# Designing a nanobody against a Bacillus DUF5640 domain-containing protein

The target is a DUF5640 domain-containing protein from Bacillus: MRFHKLLLASIFTLVLLAGCSSDSSKVVGEWVDQFGVMTFEFKKDGAYTLDSGYGGNEGTYEVDGKNLTLNFNDQTLKFAYNFNGDKLELKGEGDVQPIVLTKVE

The starting nanobody, numbered sequentially rather than by an antibody scheme, is: QVQLVESGGGLVQSGDSLRLSCTASGRSISSWSMGWYRQAPGKRRELVADINLFGFKFYADSVKGRFTISRDNTKDTVYLQMNSLKPEDTAVYYCNARNMETGEDYWGKGTQVTVSS

Folding the sequences together gives this model.
């Protein structure tokens, strides 16, 4: 019985250490990039919106401890993410410029 | 100063494809937003496609699924692949480059695309 209780506690601890809900909670809110080109809103239910002034897009997002993934229409964009102080840094694939998001108060 | 030169326009038939190119010279525009606009006779200039400095792409509803914008920052060039062309796509196509920090805005002289039925 003690070994099985330790296994259950370890499984529960492993789920918590995965961190998915914690990082997802930190992403929730409204964010603007370093140039003011794009405004993201990440919602609690896993939806997001993007406004760029040229129009926008909307879809779903996922945060998995390493990547933030946007899904909209027939596209999927994956970014390595990093919280750096109050900023959320997103680095996509290729030679595109990294995104530095600041939360809107 | 920045100069934008479009190429690839022409006369084609309905259902054909064309690829437009726009090359910038004078300054690097790799950190700029770039786009294609078009103006048909008697109509206002309208956005066709935009690709921002982060690589996000936006399209007018009338061209979604048929046109694709892309950029090659090593060549300071933006492309518009136009598939399944229709007579309604007939217009002068203009390239635009915009510096989002300064508000600087440059336009090409345009390239004619004519789609016959």
């Amino acid at each position: 019985m003690r070994f099985h209780k330790l296994l259950l506690a370890s499984i529960f601890t492993l789920v918590l250490l995965a961190g998915c809900s914690s990082d997802s909670s930190k992403v929730v809110g409204e964010w603007v990039d370093q140039f003011g080109v794009m405004t993201f809103e990440f919602k609690k239910d896993g939806a997001y919106t993007l406004d760029s002034g040229y129009g926008g897009n909307e879809g779903t997002y996922e945060v998995d401890g390493k990547n933030l993934t946007l899904n909209f229409n027939d596209q999927t964009l994956k970014f390595a993410y990093n919280f750096n102080g109050d900023k959320l840094e997103l680095k996509g694939e290729g030679d595109v410029q990294p995104i530095v998001l600041t939360k809107v108060e | 100063q920045v100069q934008l030169v479009e190429s690839g326009g022409g006369l084609v038939q309905s259902g054909d494809s064309l690829r437009l190119s726009c090359t910038a010279s004078g300054r690097s525009i790799s950190s700029w937003s770039m786009g294609w606009y078009r103006q048909a006779p008697g109509k206002r200039r309208e956005l066709v496609a935009d690709i921002n400095l982060f690589g996000f792409k936006f399209y007018a509803d009338s061209v979604k699924g048929r046109f694709t914008i892309s950029r090659d920052n090593t060549k300071d060039t933006v492309y518009l692949q136009m598939n399944s062309l229709k007579p309604e796509d007939t217009a002068v196509y203009y390239c635009n480059a915009r510096n989002m920090e300064t508000g600087e805005d440059y336009w090409g002289k345009g390239t004619q695309v004519t789609v016959s039925s």

All structures and all effects of substitutions described here are computed predictions, not measurements.

## F54E

The binder's Phe54, in CDR2, lies against target Asp33, Gln34, Phe35, Met38, Gln97, Pro98 and Ile99. Where does F54E belong: stronger binder, weaker binder or no change?

Prediction: A much weaker binder, so Phe54 stays.

The mutant cannot be placed reliably on the target. Glutamate probably fails because it removes a broad ring and brings negative charge near target Asp33 and several nonpolar side chains.

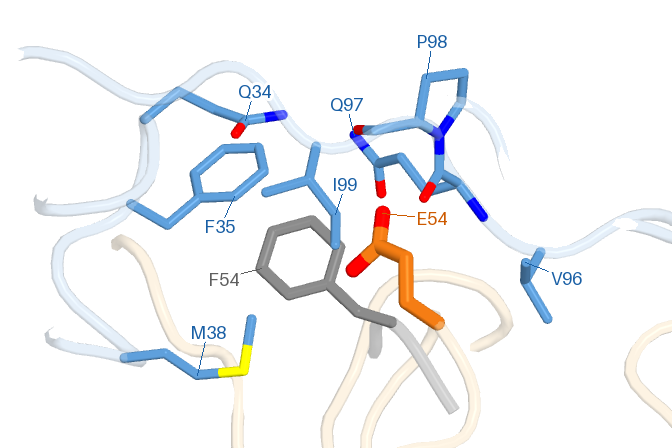
F54E overlaid on the earlier pose, with the old side chain gray, the new one orange and target residues, including Phe35, Met38 and Ile99, blue. Each close-up shows one of several predicted models, with close polar atoms joined by dashes; the text goes by what most predictions agree on, which may be fewer bonds.

## S31W and F54Y

In CDR1, binder Ser31 only grazes target Gln97, while binder Phe54 fills the site just described. Do S31W and F54Y together impair binding?

Prediction: No, they improve it, and both are carried forward.

Binder Trp31 rests against target Gln97. Binder Tyr54 keeps most of the old ring's contacts and hydrogen-bonds to target Asp33 and Gln34, while framework Asn73 gains a hydrogen bond to the backbone of target Asp95. Either substitution, or both, could be responsible.

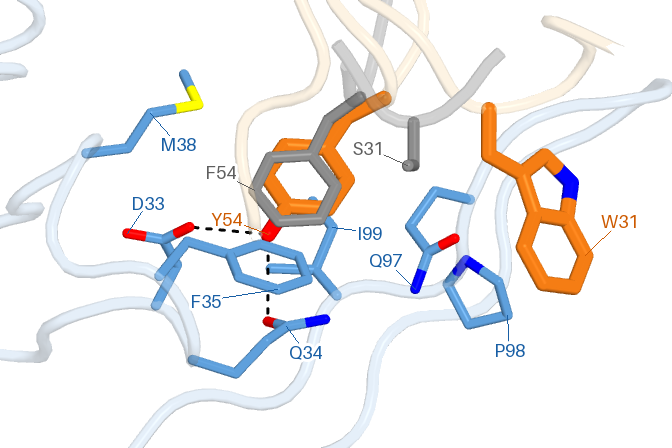
F54Y and S31W with target Asp33, Gln34, Phe35 and Gln97.

## G55A

Binder Gly55, in CDR2, makes marginal contact with target Gln75 and Val96. True or false: G55A weakens binding?

Prediction: False; binding barely shifts, and Gly55 stays.

The added methyl group meets target Val96, but two hydrogen bonds disappear: the backbone link from binder Leu53 to target Gln97, and that from binder Asn73 to target Asp95. The gain and losses may cancel.

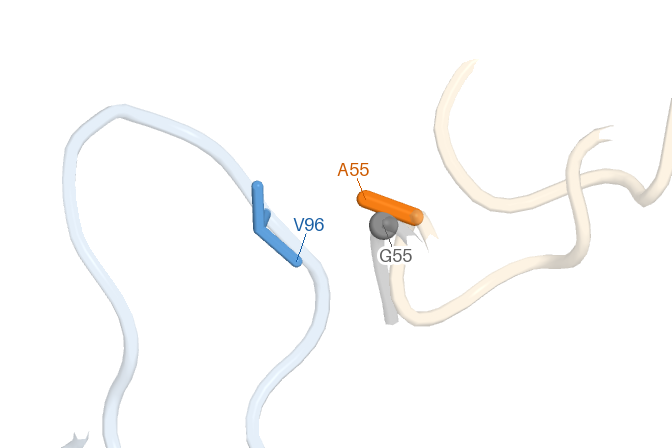
G55A beside target Val96.

## N52H

Binder Asn52, also in CDR2, just brushes target Met38. Is the N52H mutant better, worse or the same as the best design so far?

Prediction: Worse, so Asn52 is kept.

Histidine reaches target Met38 and Tyr54 and hydrogen-bonds to the backbone of target Ser52. However, binder Leu53 and Tyr54 lose their hold on target Gln97, including the backbone link. The larger side chain may nudge CDR2 out of position.

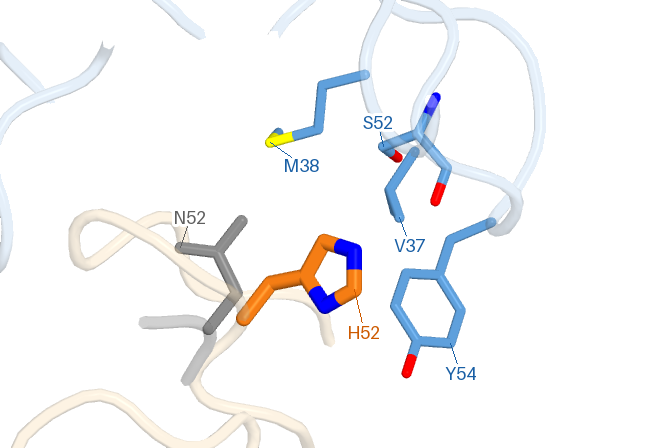
N52H among target Val37, Met38, Ser52 and Tyr54.

## W32L

Binder Trp32, in CDR1, has no consistent contact with the target. What impact does W32L have on binding strength?

Prediction: Binding strength increases, and Leu32 is carried forward.

Leucine makes no lasting contact either. Elsewhere, the backbone of binder Ser30 gains a hydrogen bond to target Gln97, binder Trp31 reaches target Phe35, and binder Phe56 meets target Ile99. The effect seems indirect: a smaller residue may let neighboring loops settle more closely.

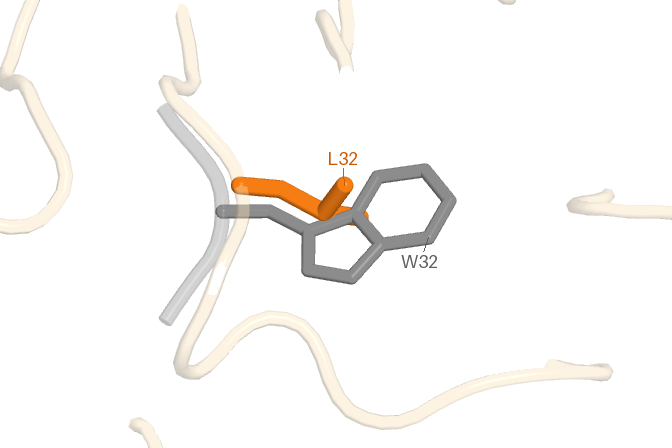
W32L, with no target residue near enough to be drawn.

## S30R and M100S

Binder Ser30 holds target Gln97 through its backbone, and Met100, in CDR3, lies against target Phe35 and Val37. Would the mutant with S30R and M100S outcompete the best design so far?

Prediction: Plausibly not; they look evenly matched, and neither substitution is kept.

Binder Arg30 trades the hydrogen bond for a salt bridge with target Asp95, while Ser100 keeps target Phe35 but loses Val37. The new charge pair may simply offset the lost contacts.

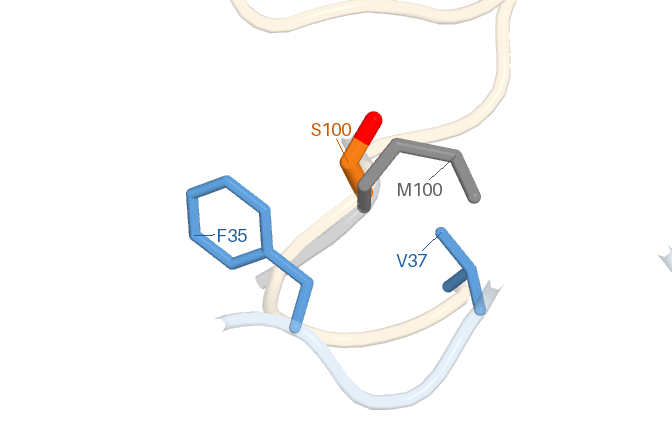
M100S beside target Phe35 and Val37.

## L53V

Binder Leu53, in CDR2, touches target Phe35 and Gln97 and shares a backbone hydrogen bond with the latter. Which bin fits L53V: stronger binder, weaker binder or no change?

Prediction: No appreciable change, so Leu53 stays.

Valine keeps both interactions with target Gln97 and gives up Phe35, which binder Tyr54 picks up. The backbone probably matters more here than the length of the side chain.

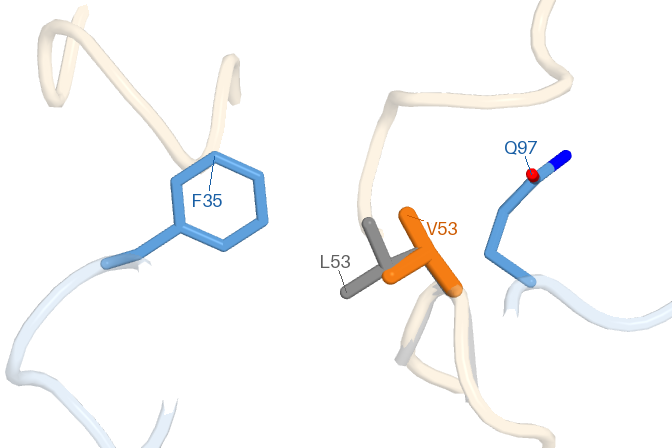
L53V with target Phe35 and Gln97.

## N52H, G55T and F56E

Binder Asn52 and Gly55 scarcely reach the target, but their CDR2 neighbor Phe56 nestles among target Met38, Phe40, Leu50, Leu70, Phe72, Leu77, Phe79 and Ile99. Do N52H, G55T and F56E together impair binding?

Prediction: Yes, severely, and all three are dropped.

No dependable model of the complex emerges. Burying glutamate in a hydrophobic pocket is a likely cause, though N52H is already unfavorable alone and G55T may contribute.

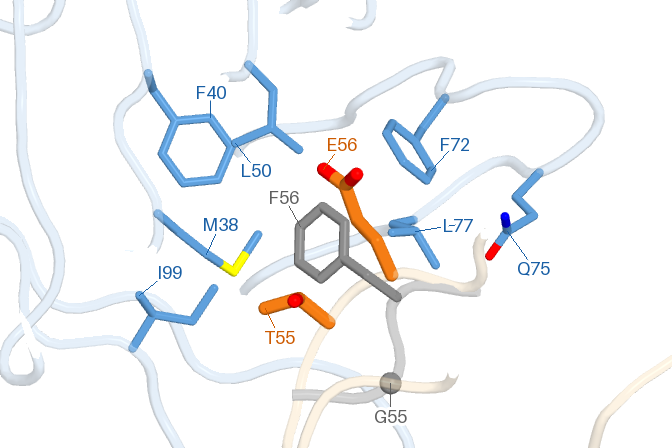
F56E and G55T overlaid on the earlier pose, near target Met38, Phe40, Leu50, Gln75 and Leu77.

## Y54H, F56M and F58I

Binder Tyr54 hydrogen-bonds to target Asp33 and Gln34, binder Phe56 fills the pocket, and a third CDR2 ring, Phe58, touches target Ser52, Tyr54 and Phe72. True or false: Y54H, F56M and F58I make a weaker binder?

Prediction: True, it becomes much weaker, and none is kept.

Binder His54 bonds instead to the backbone of target Gln97 and Pro98, with far less packing. Binder Met56 retains only target Met38, and Ile58 only target Tyr54. Shrinking all three side chains probably strips away too much contact, but the blame cannot be divided.

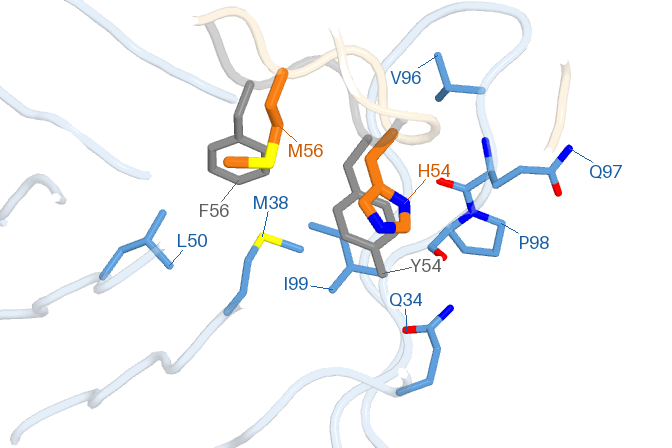
Y54H and F56M with target Met38, Gln97, Pro98 and Ile99.

## F58R

Here only binder Phe58 changes, in its place beside target Ser52, Tyr54 and Phe72. Does the F58R mutant bind better than, worse than or the same as the best design so far?

Prediction: Far worse, so Phe58 stays.

Arginine still touches target Tyr54 and hydrogen-bonds to the backbone of target Gly53. Yet framework Leu47 loses target Tyr54, binder Phe56 loses target Phe40, and binder Lys57 loses its backbone hydrogen bond to target Gln75. A flexible, charged chain seems a poor replacement for the flat ring.

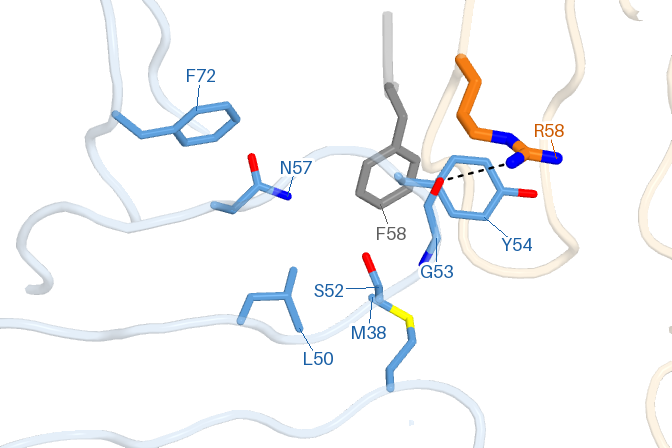
F58R near target Ser52, Gly53, Tyr54 and Phe72.

## I29L, W31G and Y54F

In CDR1, Ile29 makes no regular target contact, while Trp31 touches target Phe35 and Gln97. Binder Tyr54 bonds to target Asp33 and Gln34. How do I29L, W31G and Y54F affect binding strength?

Prediction: It decreases sharply, and the mutant is set aside.

Binder Leu29 and Gly31 do not engage the target, and Phe54 packs without the hydrogen bonds. Loss of the tryptophan ring, the tyrosine hydroxyl or both probably explains the drop, although I29L cannot be excluded.

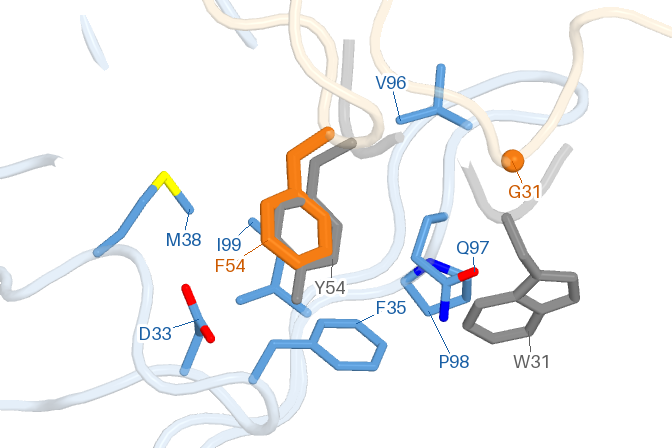
Y54F and W31G with target Asp33, Phe35 and Gln97.

## N52R

Binder Asn52 still has only a glancing contact with target Met38. Would the N52R mutant outcompete the best design so far?

Prediction: No, it would plausibly lose by a wide margin, so Asn52 remains.

Arginine hydrogen-bonds to target Ser52 and touches target Tyr54. Meanwhile, binder Ser30 and Leu53 lose their hydrogen bonds to target Gln97, as does binder Asp50 to target Tyr54. As with histidine, extra bulk appears to win local contacts by disturbing the surrounding fit.

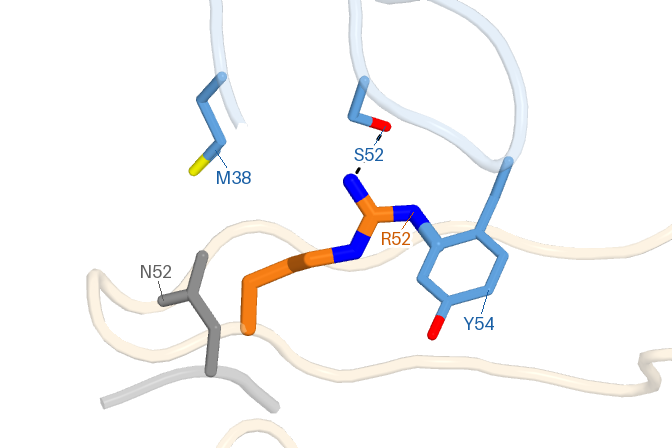
N52R beside target Met38, Ser52 and Tyr54.

## S30R and F58G

The backbone of binder Ser30 bonds to target Gln97, and binder Phe58 leans on target Ser52, Tyr54 and Phe72. How would you sort S30R with F58G: stronger binder, weaker binder or no change?

Prediction: A much weaker binder, and neither substitution is adopted.

Binder Arg30 again pairs with target Asp95, but Gly58 hardly reaches target Tyr54, and binder Phe56 loses target Leu70 and Phe72. Since S30R is tolerated alongside M100S, the missing ring is the likelier cause.

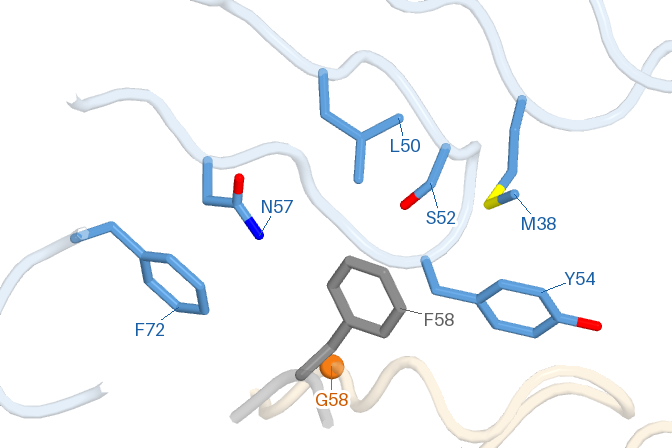
F58G near target Ser52, Tyr54 and Phe72.

## D50M, F56L and M100E

Binder Asp50, in CDR2, touches and hydrogen-bonds to target Tyr54. Binder Phe56 occupies the hydrophobic pocket, and Met100 meets target Phe35 and Val37. Do D50M, F56L and M100E impair binding?

Prediction: No, they improve it, and all three are carried forward.

Binder Met50 lies against target Tyr54, whose hydrogen-bond partner is now binder Glu100; the glutamate also touches target Phe35. Binder Leu56 reaches only target Met38 and Phe79, so pocket contacts do not explain the gain. Target Tyr54 may prefer a nonpolar neighbor with the charge moved to CDR3, but no substitution is isolated.

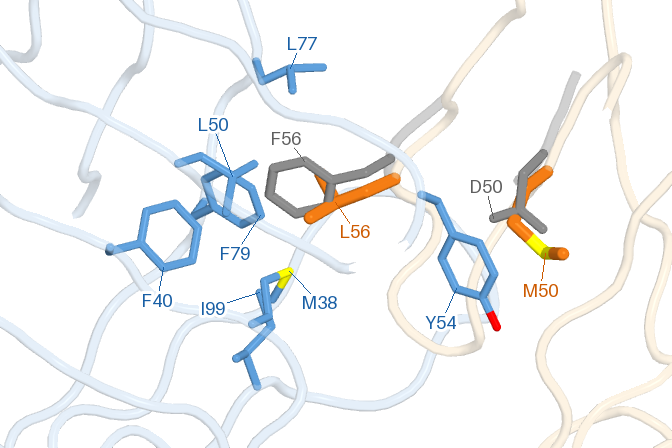
F56L and D50M with target Met38, Tyr54 and Phe79.

## L56R and R98G

Binder Leu56 sits against target Met38 and Phe79, while Arg98, in CDR3, skims target Tyr54. True or false: L56R with R98G weakens binding?

Prediction: True, it becomes far weaker, and both are discarded.

The mutant's position on the target is uncertain. As with glutamate, a charge at binder position 56 probably clashes with the oily pocket, though glycine could also loosen CDR3.

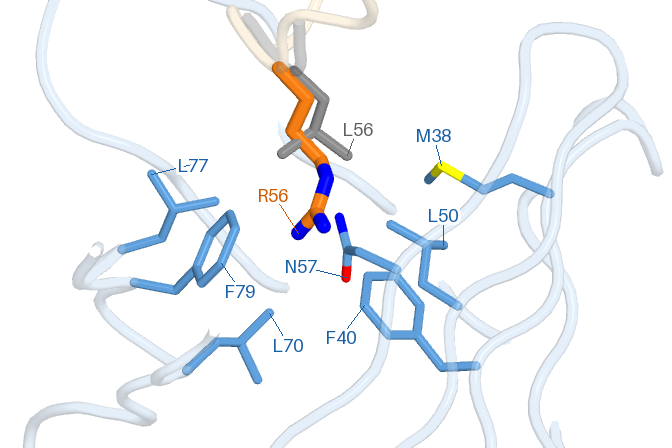
L56R overlaid on the earlier pose, among target Met38, Phe40, Leu50, Leu77 and Phe79.

## S33T, L53M and F58D

Binder Ser33, in CDR1, grazes target Tyr54. Binder Leu53 holds target Gln97, and binder Phe58 now covers target Tyr54 and Gly55. Is the mutant with S33T, L53M and F58D better, worse or the same as the best design so far?

Prediction: Far worse, so none is retained.

Binder Thr33 makes no lasting contact, while Met53 keeps the backbone link and adds target Phe35. Binder Asp58 scarcely reaches the ring's former partners, and Leu47 loses target Tyr54. F58D is the likeliest cause, given the other results at that position, but it is not tested alone.

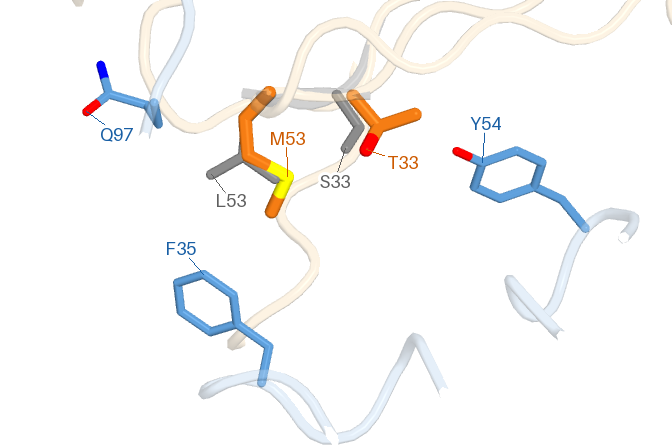
L53M and S33T with target Phe35, Tyr54 and Gln97.

## What this target wants from a binder

The best design overall carries S31W, W32L, D50M, F54Y, F56L and M100E, and is predicted to bind far better than the start: QVQLVESGGGLVQSGDSLRLSCTASGRSISWLSMGWYRQAPGKRRELVAMINLYGLKFYADSVKGRFTISRDNTKDTVYLQMNSLKPEDTAVYYCNARNEETGEDYWGKGTQVTVSS

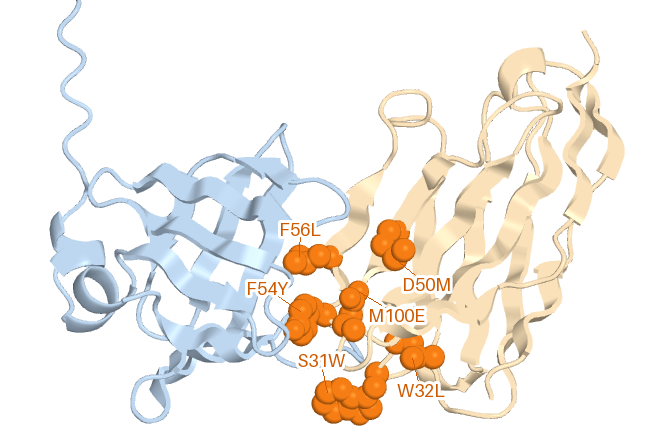
The whole final complex, with the target pale blue, the binder pale orange and side chains that differ from the start as orange spheres.

The predictions favor an interface carried by CDR2. Binder position 54 suits an aromatic ring, with tyrosine adding hydrogen bonds to target Asp33 and Gln34. Position 56 suits leucine or phenylalanine in the pocket around target Met38 and Phe79. Position 58 suits phenylalanine against target Tyr54, which binder Leu47, Met50 and Glu100 also surround.

Around this core, the favored designs hold target Gln97 with binder Trp31 and the backbones of Ser30 and Leu53. They also prefer leucine to tryptophan at binder position 32, despite its lack of direct contact.

The predictions argue against charges at binder positions 54, 56 and 58, although the evidence at 56 comes only from combined substitutions. They also disfavor removing the ring at 58 or enlarging Asn52. A new contact appears to be worth little when it disturbs the packing and backbone hydrogen bonds already in place.